A binder for this putative Fis-like DNA-binding protein from Gammaproteobacteria faces a surface of mixed chemistry. Its helices and loops set greasy methionine, leucine and tyrosine side chains among glutamines and charged groups. Covering the greasy parts is favorable, but any polar group that loses its water along the way needs a new partner.

Target sequence: MDNKLVKHTHTAQPTTPPQTLRDSVHHSMTSYFKQLDGQPVTDVYQMVLAEIEAPLFETVMAYTKDNQTKASELLGLNRGTLRKKLKQYGLL

The starting binder is an antibody Fv: VH: EVQLVQSGAEVKKPGESLKISCKGSGYTFTYFSIGWVRQMPGKGLEWMGIIILYNSNTRYSPSFQGQVTISADKSISTAYLQWSSLKASDTAMYYCARVDSGSFIPSYPRYWGQGTLVTVSS VL: QSVLTQPPSVSGAPGQRVTISCTGSSSNVGDGNPFHWYQQLPGTAPKLLIYGNDQRPSGVPDRFSGSKSGTSASLAITGLQSEDEADYYCQSGDDSLNITVFGGGTKLTVL

The two are predicted to dock like this:
């Protein structure tokens, strides 16, 4: 009946660390646009993709101990695409 | 391999202008940001500011806002740090670095240039 | 004054373990800001040792390790060698200014 876990209530805070990848991106982009202070911007799409892709490839390569075949399988990319991306980010 | 090669040492007088450079290679230059770091003789590292190369957006630490200009020429994969009027207190080593999360705060310099020594004396 | 406080110096004998602290505050660094560590050998540019609190880039020996507790961080060096004699800097974000900041640096002397 009552072998239940003791529950802890969450302590509310004005700001909390992002809890998901989506929250992290949202938080970072919100901060980025606030700090522009009227500066014109372009190429934000590619900027954000590069910010996400670089750590993705770095961590997957570390996880696979630099095995490009396994990394390509994990990522769902062919090896040629993976190698091109790795070169673009200076990881090859 | 990722490399950042900076321009050579400079000896200047107070009031003179100066523009030093940082050329990146071994990666797609516009995919990352370039940050600048000052190290005064015998002192620690000080973050100066950053340029986000996709759109040339800049951000400066408060003590450097209005004191220097960070810029870039994407066509030659080169970032610049520039003074319109040097002071003796600008004597320092200046490093550029490729910043791996430089579009967002906080960020960290990962690959560093060799440094450019700037000496300003009257 | 640096937002991140490091001891000015630490020392250890060859083979020993040393730690270097980096103390921030919740009003400046915040709980979510990762810490990074740099080694600067005499006369050379800084080199990344640890990023994201505890990650080692390729080529950094596993005797270097990092950790974070709240708004503070620690760099540990085990099996101390004479080549480890250098200045060490921590780095994180300053939420109040939305910029990056370095600690004041720690000189490590190998006895």
């Amino acid at each position: 009946m009552d072998n239940k876990l003791v529950k802890h209530t969450h302590t509310a805070q004005p700001t909390t660390p992002p809890q998901t990848l989506r929250d992290s991106v949202h938080h970072s982009m919100t901060s980025y646009f606030k700090q522009l202070d009227g500066q014109p911007v372009t190429d934000v799409y590619q900027m954000v993709l590069a910010e996400i892709e670089a750590p993705l490839f770095e961590t997957v390569m570390a996880y696979t101990k630099d095995n490009q075949t396994k990394a390509s399988e994990l990522l769902g990319l062919n090896r040629g695409t993976l190698r091109k991306k790795l070169k673009q980010y200076g990881l090859l | 391999e990722v490399q950042l090669v900076q321009s050579g040492a400079e000896v200047k007088k107070p009031g003179e202008s100066l523009k030093i450079s940082c050329k990146g290679s071994g990666y797609t230059f516009t995919y990352f940001s370039i940050g600048w770091v000052r190290q005064m003789p015998g002192k620690g590292l000080e973050w100066m500011g950053i340029i986000i190369l996709y759109n040339s957006n800049t951000r400066y630490s408060p003590s450097f806002q209005g004191q220097v200009t960070i810029s870039a020429d994407k066509s030659i994969s080169t970032a610049y740090l520039q003074w319109s009027s040097l002071k003796a207190s600008d004597t320092a080593m200046y490093y550029c670095a490729r910043v791996d999360s430089g579009s967002f705060i906080p960020s960290y310099p990962r690959y560093w240039g060799q440094g450019t020594l700037v000496t300003v004396s009257s | 004054q640096s937002v991140l406080t490091q001891p000015p110096s630490v020392s250890g004998a060859p083979g020993q373990r040393v730690t270097i602290s980096c103390t921030g505050s919740s009003s400046n660094v915040g709980d979510g800001n990762p810490f990074h560590w740099y080694q600067q050998l005499p006369g050379t540019a800084p080199k990344l040792l640890i990023y994201g609190n505890d990650q080692r880039p390729s080529g950094v020996p596993d005797r270097f390790s990092g950790s974070k507790s709240g708004t503070s961080a620690s760099l540990a060096i085990t099996g101390l060698q004479s080549e480890d004699e250098a200045d060490y800097y921590c780095q994180s974000g300053d939420d109040s200014l939305n910029i990056t900041v370095f600690g004041g640096g720690t000189k490590l002397t190998v006895l």

All structures and binding changes here are computational predictions, not experimental observations. Binder residues carry H: or L: for the heavy or light chain, and target residues have no prefix. Numbering runs sequentially along each chain rather than by an antibody scheme. Each mutant is made from, and compared with, the best design so far.

Is it true that the H:Asn57Tyr mutant binds more poorly than the starting design?

Prediction: No, binding is comparable. Neither the start nor this CDR-H2 mutant settles into a reliable pose, so there are no contacts to interpret. The mutation is not kept.

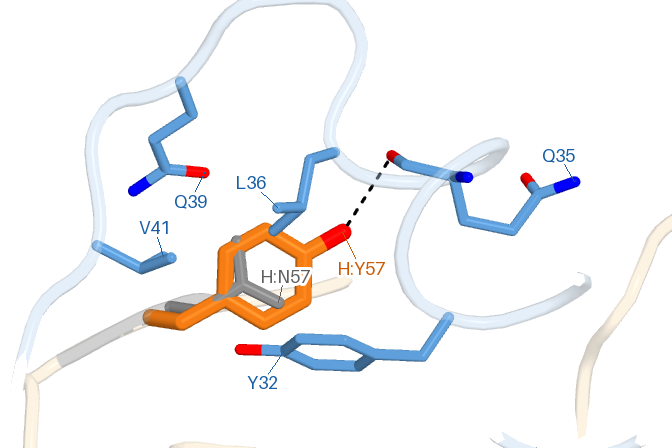
H:Asn57Tyr with target Tyr32, Gln35, Leu36, Gln39 and Val41; in close-ups the old side chain is gray, the new one orange and the target's residues blue. Only one of the repeated predictions is pictured each time, with dashes for its possible hydrogen bonds; some don't hold up in repeat predictions, and the text doesn't count them.

Is binding lost with H:Tyr54Phe and H:Asn57Ile?

Prediction: No, it stays about the same. A credible pose does emerge for CDR-H2, with H:Phe54 against Gln46, Met47 and Ala50, and H:Ile57 against Leu36, Gln39 and Val41. These nonpolar contacts bring no clear advantage, and the starting design stays.

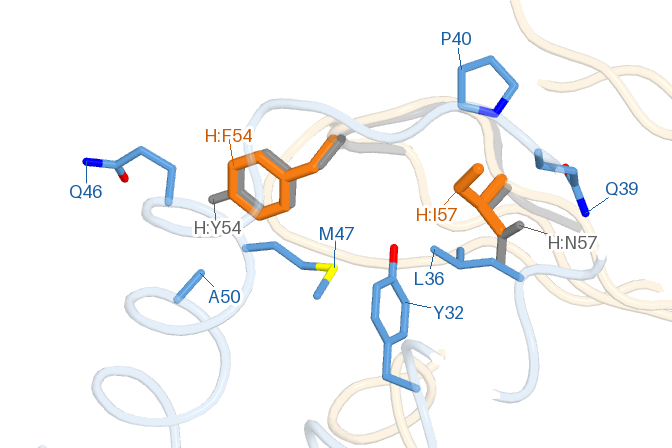
H:Tyr54Phe and H:Asn57Ile with target Leu36, Gln39, Gln46, Met47 and Ala50.

Would H:Tyr31Gln with H:Arg98Thr make a stronger or weaker binder?

Prediction: Weaker. CDR-H1 loses an aromatic ring and the base of CDR-H3 loses a positive charge. With no trustworthy pose before or after, the cause is unclear. Both mutations are dropped.

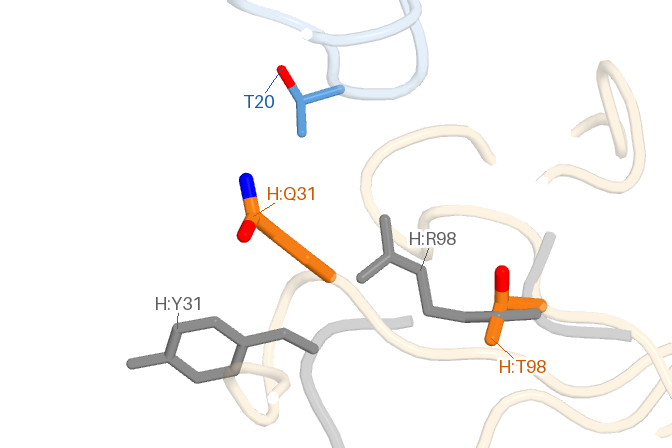
H:Tyr31Gln and H:Arg98Thr with target Thr20, the old binder overlaid on the new pose.

Does the mutant with H:Ser103Leu and L:Asn98Arg bind more poorly than the start?

Prediction: No, it binds more strongly, and it has a well-defined pose. In CDR-H3, H:Leu103 nestles among Met29, Tyr32, Met47, Val48 and Glu51, while its backbone hydrogen-bonds to Ser28 and Glu51. In CDR-L3, L:Arg98 rests against Gln35. Leucine plausibly suits that largely greasy patch better than small, polar serine, though this pair cannot separate the two effects. Both are carried forward.

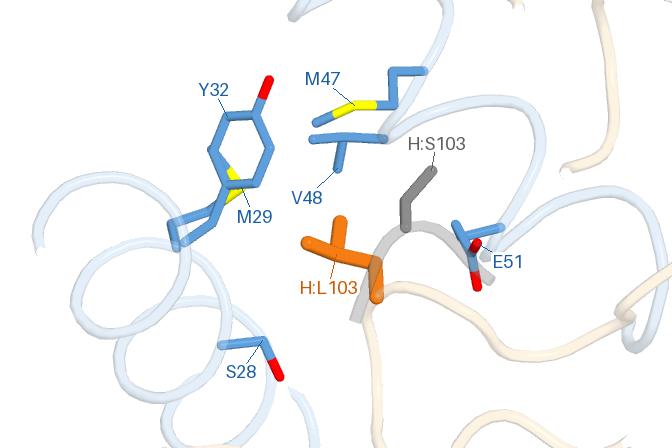
H:Ser103Leu with target Ser28, Met29, Tyr32, Met47, Val48 and Glu51, the old binder overlaid on the new pose.

Is binding lost with H:Gly102Lys and H:Leu103Trp?

Prediction: Yes, binding declines. Beforehand, both CDR-H3 positions hydrogen-bond to Glu51 through their backbones, and the leucine fills the greasy patch. Afterward, the pose is uncertain. Either larger side chain may crowd this close approach, and neither is kept.

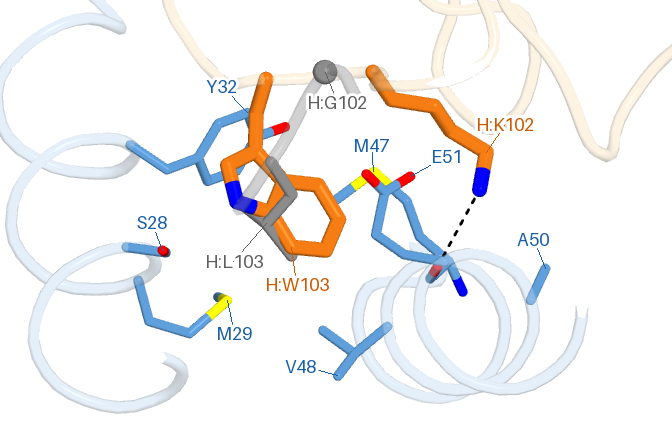
H:Gly102Lys and H:Leu103Trp with target Met29, Tyr32, Met47, Val48 and Glu51.

Would H:Asn57Arg with L:Ser96Asn strengthen or weaken binding?

Prediction: Weaken it greatly. H:Asn57 hydrogen-bonds to Tyr32 and the backbone of Pro40 and lies against Gln39, whereas L:Ser96 in CDR-L3 has no lasting contact. The mutant has no dependable pose, and the old contacts make the arginine the likelier cause. Both are discarded.

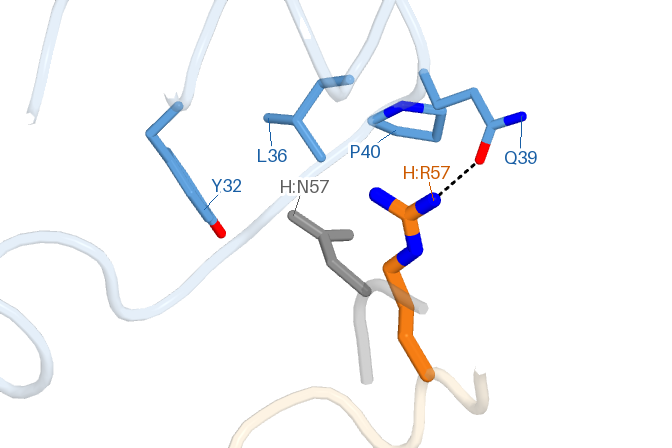
H:Asn57Arg with target Tyr32, Leu36, Gln39 and Pro40.

Is it true that H:Tyr31Met with H:Tyr54Gln binds more poorly than the best design so far?

Prediction: No, it binds more strongly. In CDR-H1, H:Met31 still touches Gln88 and Tyr89 but gives up the tyrosine's contact with Ala50 and hydrogen bond to Gln88. In CDR-H2, H:Gln54 retains Met47 while letting go of Asp43 and Gln46. Lost contacts do not explain a gain, though flexible side chains may fit more easily than rigid rings. Both mutations are kept.

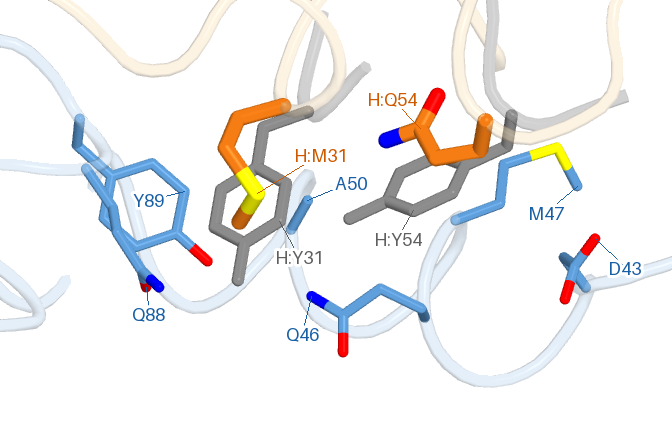
H:Tyr31Met and H:Tyr54Gln with target Asp43, Gln46, Met47, Ala50, Gln88 and Tyr89.

Is binding lost with H:Thr58Gln?

Prediction: Yes, it declines. The backbone of H:Thr58 in CDR-H2 hydrogen-bonds to Gln39, while glutamine makes no persistent contact, although H:Asn55 now reaches Val41. Branched threonine may help hold the backbone in position for that bond. It stays.

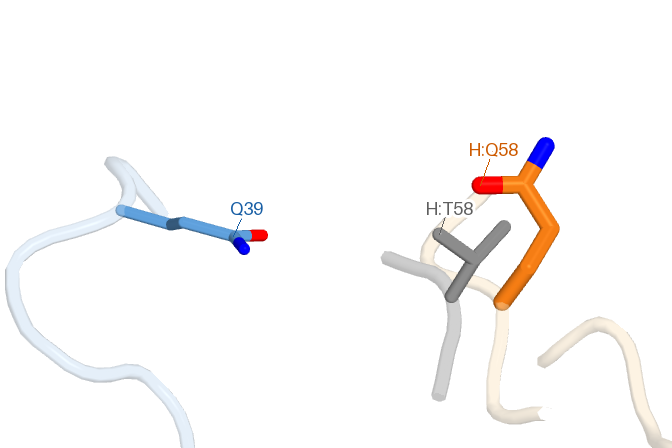
H:Thr58Gln with target Gln39.

Would H:Gly26Thr give a stronger or weaker binder?

Prediction: Weaker. Either residue at this CDR-H1 position only grazes Lys87 and Gly90, so contacts offer no explanation. Glycine may allow a backbone shape that threonine resists, and it is retained.

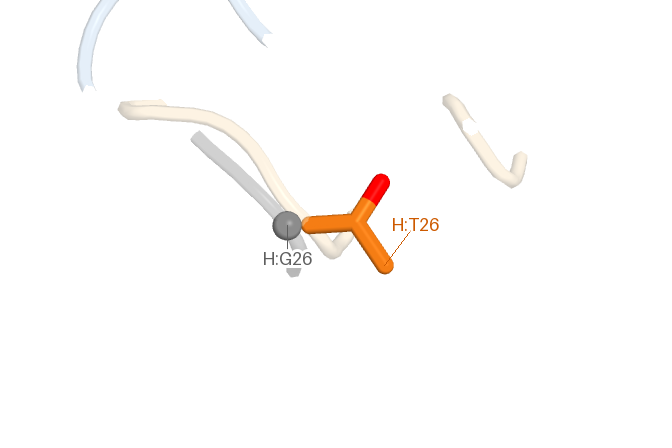
H:Gly26Thr, with no target residue near enough to draw.

Does H:Asn57Arg alone bind more poorly than the best design so far?

Prediction: Yes, far more poorly. Asparagine's hydrogen bonds to Tyr32, Gln39 and the Pro40 backbone give way to an unresolved pose. Arginine is therefore damaging by itself, probably because its long, charged side chain cannot fit where a short amide does. It is rejected.

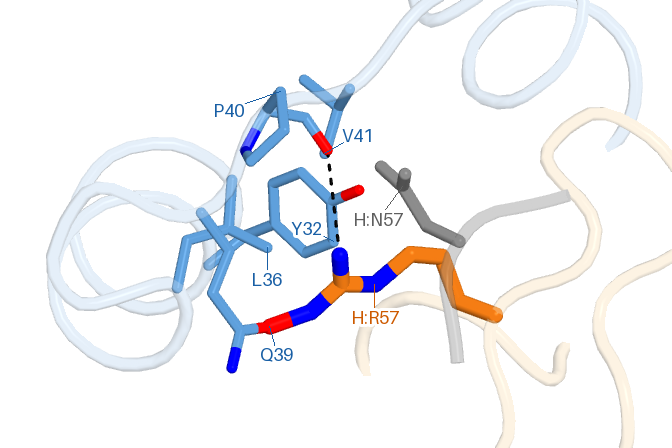
H:Asn57Arg with target Tyr32, Leu36, Gln39, Pro40 and Val41.

Is binding lost with the reversion L:Arg98Asn?

Prediction: No, it is preserved. Arginine touches Gln35 and bonds to it through its own backbone, but sits near the similarly charged Lys34. Asparagine trades all this for a hydrogen bond to Ser31. The tie suggests that H:Ser103Leu supplies most of the earlier paired gain. L:Arg98 remains.

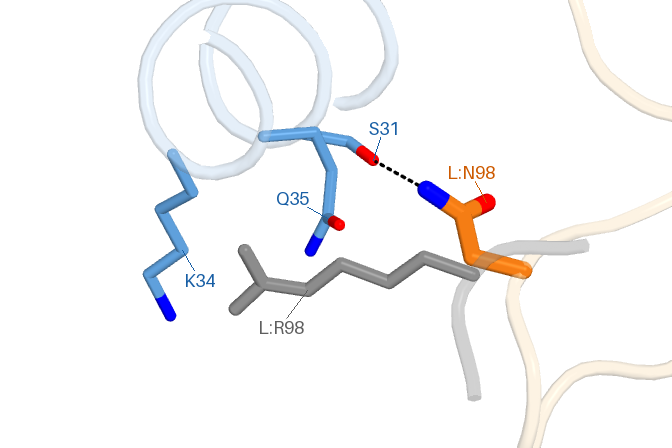
L:Arg98Asn with target Ser31, Lys34 and Gln35.

Would you call the H:Tyr108Arg mutant a stronger or weaker binder?

Prediction: Stronger. Neither residue at this CDR-H3 position consistently touches the target, but H:Ser101 gains a hydrogen bond to Glu51. The benefit may be indirect, through loop shape or added positive charge facing an acidic helix. The arginine is carried forward.

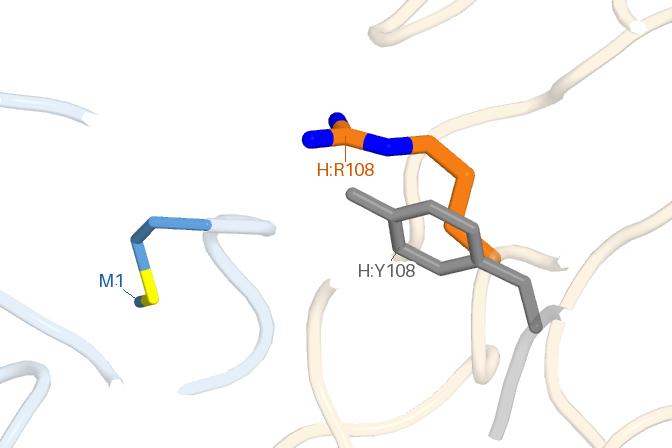
H:Tyr108Arg with target Met1.

Is it true that H:Gly26Ser with H:Ser101Phe binds more poorly than the best design so far?

Prediction: Yes, much more poorly. H:Ser26 merely brushes Lys87 and Gly90, as glycine does. In CDR-H3, H:Phe101 presses against Tyr32, Met47 and Glu51, replacing serine's side-chain bond to Glu51 with a backbone one. Meanwhile H:Asn57 loses its packing against Gln39, H:Phe104 loses Glu51, and L:Arg98 approaches Lys34. The ring may displace its neighbors, but losing the glycine could also hurt. Neither mutation is kept.

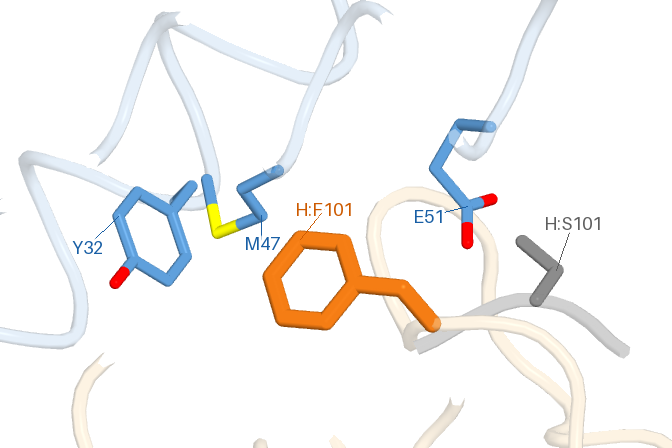
H:Ser101Phe with target Tyr32, Met47 and Glu51.

Is binding lost with H:Ile105Tyr?

Prediction: No, there is a large gain. Isoleucine at this CDR-H3 position has no stable contact, whereas tyrosine lies against Gln35, and the binder repositions. H:Arg59 gains a salt bridge with Asp37, H:Phe104 meets Tyr32, and H:Asn57 swaps packing against Gln39 for Leu36. H:Ser101 loses its bond to Glu51, and H:Leu103 leaves Met29. A flat ring suits a glutamine amide, but the benefit probably reflects the whole rearrangement. The mutation is kept.

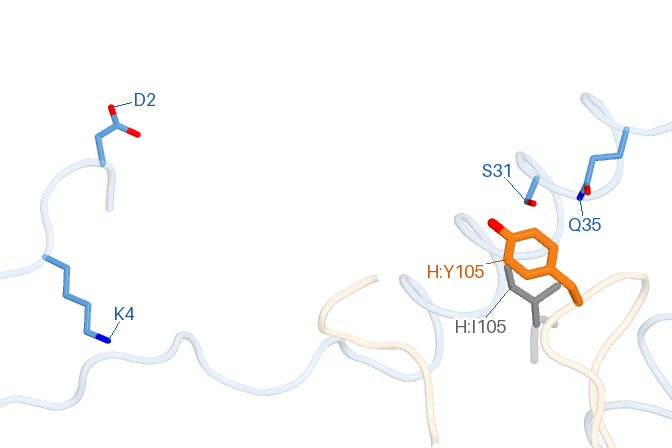
H:Ile105Tyr with target Asp2, Lys4, Ser31 and Gln35.

Would H:Gln54Tyr with H:Asn57Leu make a stronger or weaker binder?

Prediction: Far weaker. H:Tyr54 adds Ala50 to its contacts with Gln46 and Met47. H:Leu57 touches Tyr32, Leu36 and Gln39 but cannot make asparagine's hydrogen bonds to Tyr32 and Pro40. The binder shifts, H:Ile52 and H:Asn55 lose their packing against Tyr32 and Thr42 respectively, and the salt bridge from H:Arg59 to Asp37 breaks. Losing the asparagine is a plausible cause, though the tyrosine may contribute. Both are dropped.

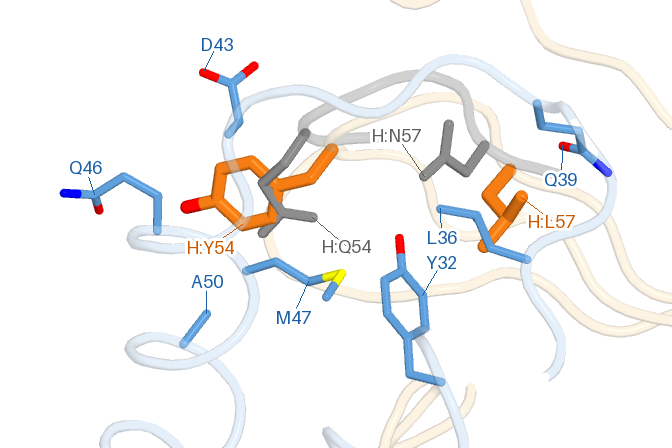
H:Gln54Tyr and H:Asn57Leu with target Tyr32, Leu36, Gln39, Gln46, Met47 and Ala50.

The best design overall combines H:Tyr31Met, H:Tyr54Gln, H:Ser103Leu, H:Ile105Tyr, H:Tyr108Arg and L:Asn98Arg. It has a confidently modelled interface and is predicted to bind far better than the start.

Final sequence: VH: EVQLVQSGAEVKKPGESLKISCKGSGYTFTMFSIGWVRQMPGKGLEWMGIIILQNSNTRYSPSFQGQVTISADKSISTAYLQWSSLKASDTAMYYCARVDSGLFYPSRPRYWGQGTLVTVSS VL: QSVLTQPPSVSGAPGQRVTISCTGSSSNVGDGNPFHWYQQLPGTAPKLLIYGNDQRPSGVPDRFSGSKSGTSASLAITGLQSEDEADYYCQSGDDSLRITVFGGGTKLTVL

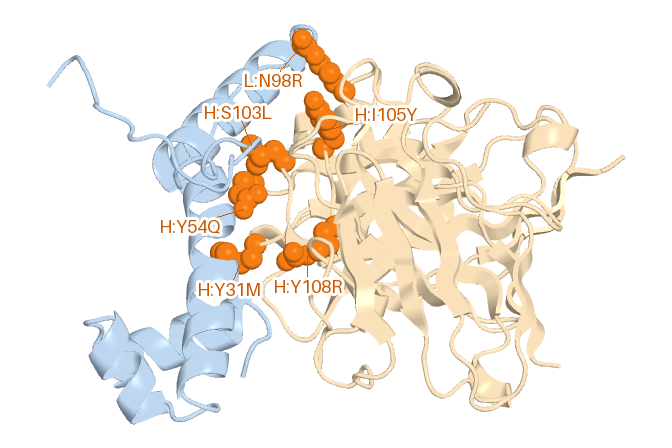
The final complex, with the target pale blue, the binder pale orange and side chains that differ from the start as orange spheres.

What does this target want? The predictions favor a nonpolar center supplied by CDR-H3: H:Leu103 against Tyr32 and Met47, H:Phe104 against Tyr32 and Leu36, and the ring of H:Tyr105 against Gln35. Beside them, tiny H:Gly102 offers its backbone to Glu51.

Around that center, they favor polar partners in CDR-H2. The short amides of H:Asn55 and H:Asn57 bond to Tyr32 and the target's loop backbone, while H:Thr58 bonds through its backbone to Gln39. H:Arg59 and H:Arg110 pair with Asp37 and Glu58, although these two, like H:Asn55 and H:Phe104, are never varied. Flexible H:Met31 and H:Gln54 are preferred as a pair over tyrosines, H:Arg108 seems to help indirectly, and L:98 accepts arginine or asparagine.

The predictions argue against arginine at H:57, glutamine at H:58 and threonine at H:26. Less certainly, because the evidence comes from paired mutations, they also disfavor extra bulk at H:101 to H:103 and a nonpolar replacement for H:Asn57 once its hydrogen bonds are established.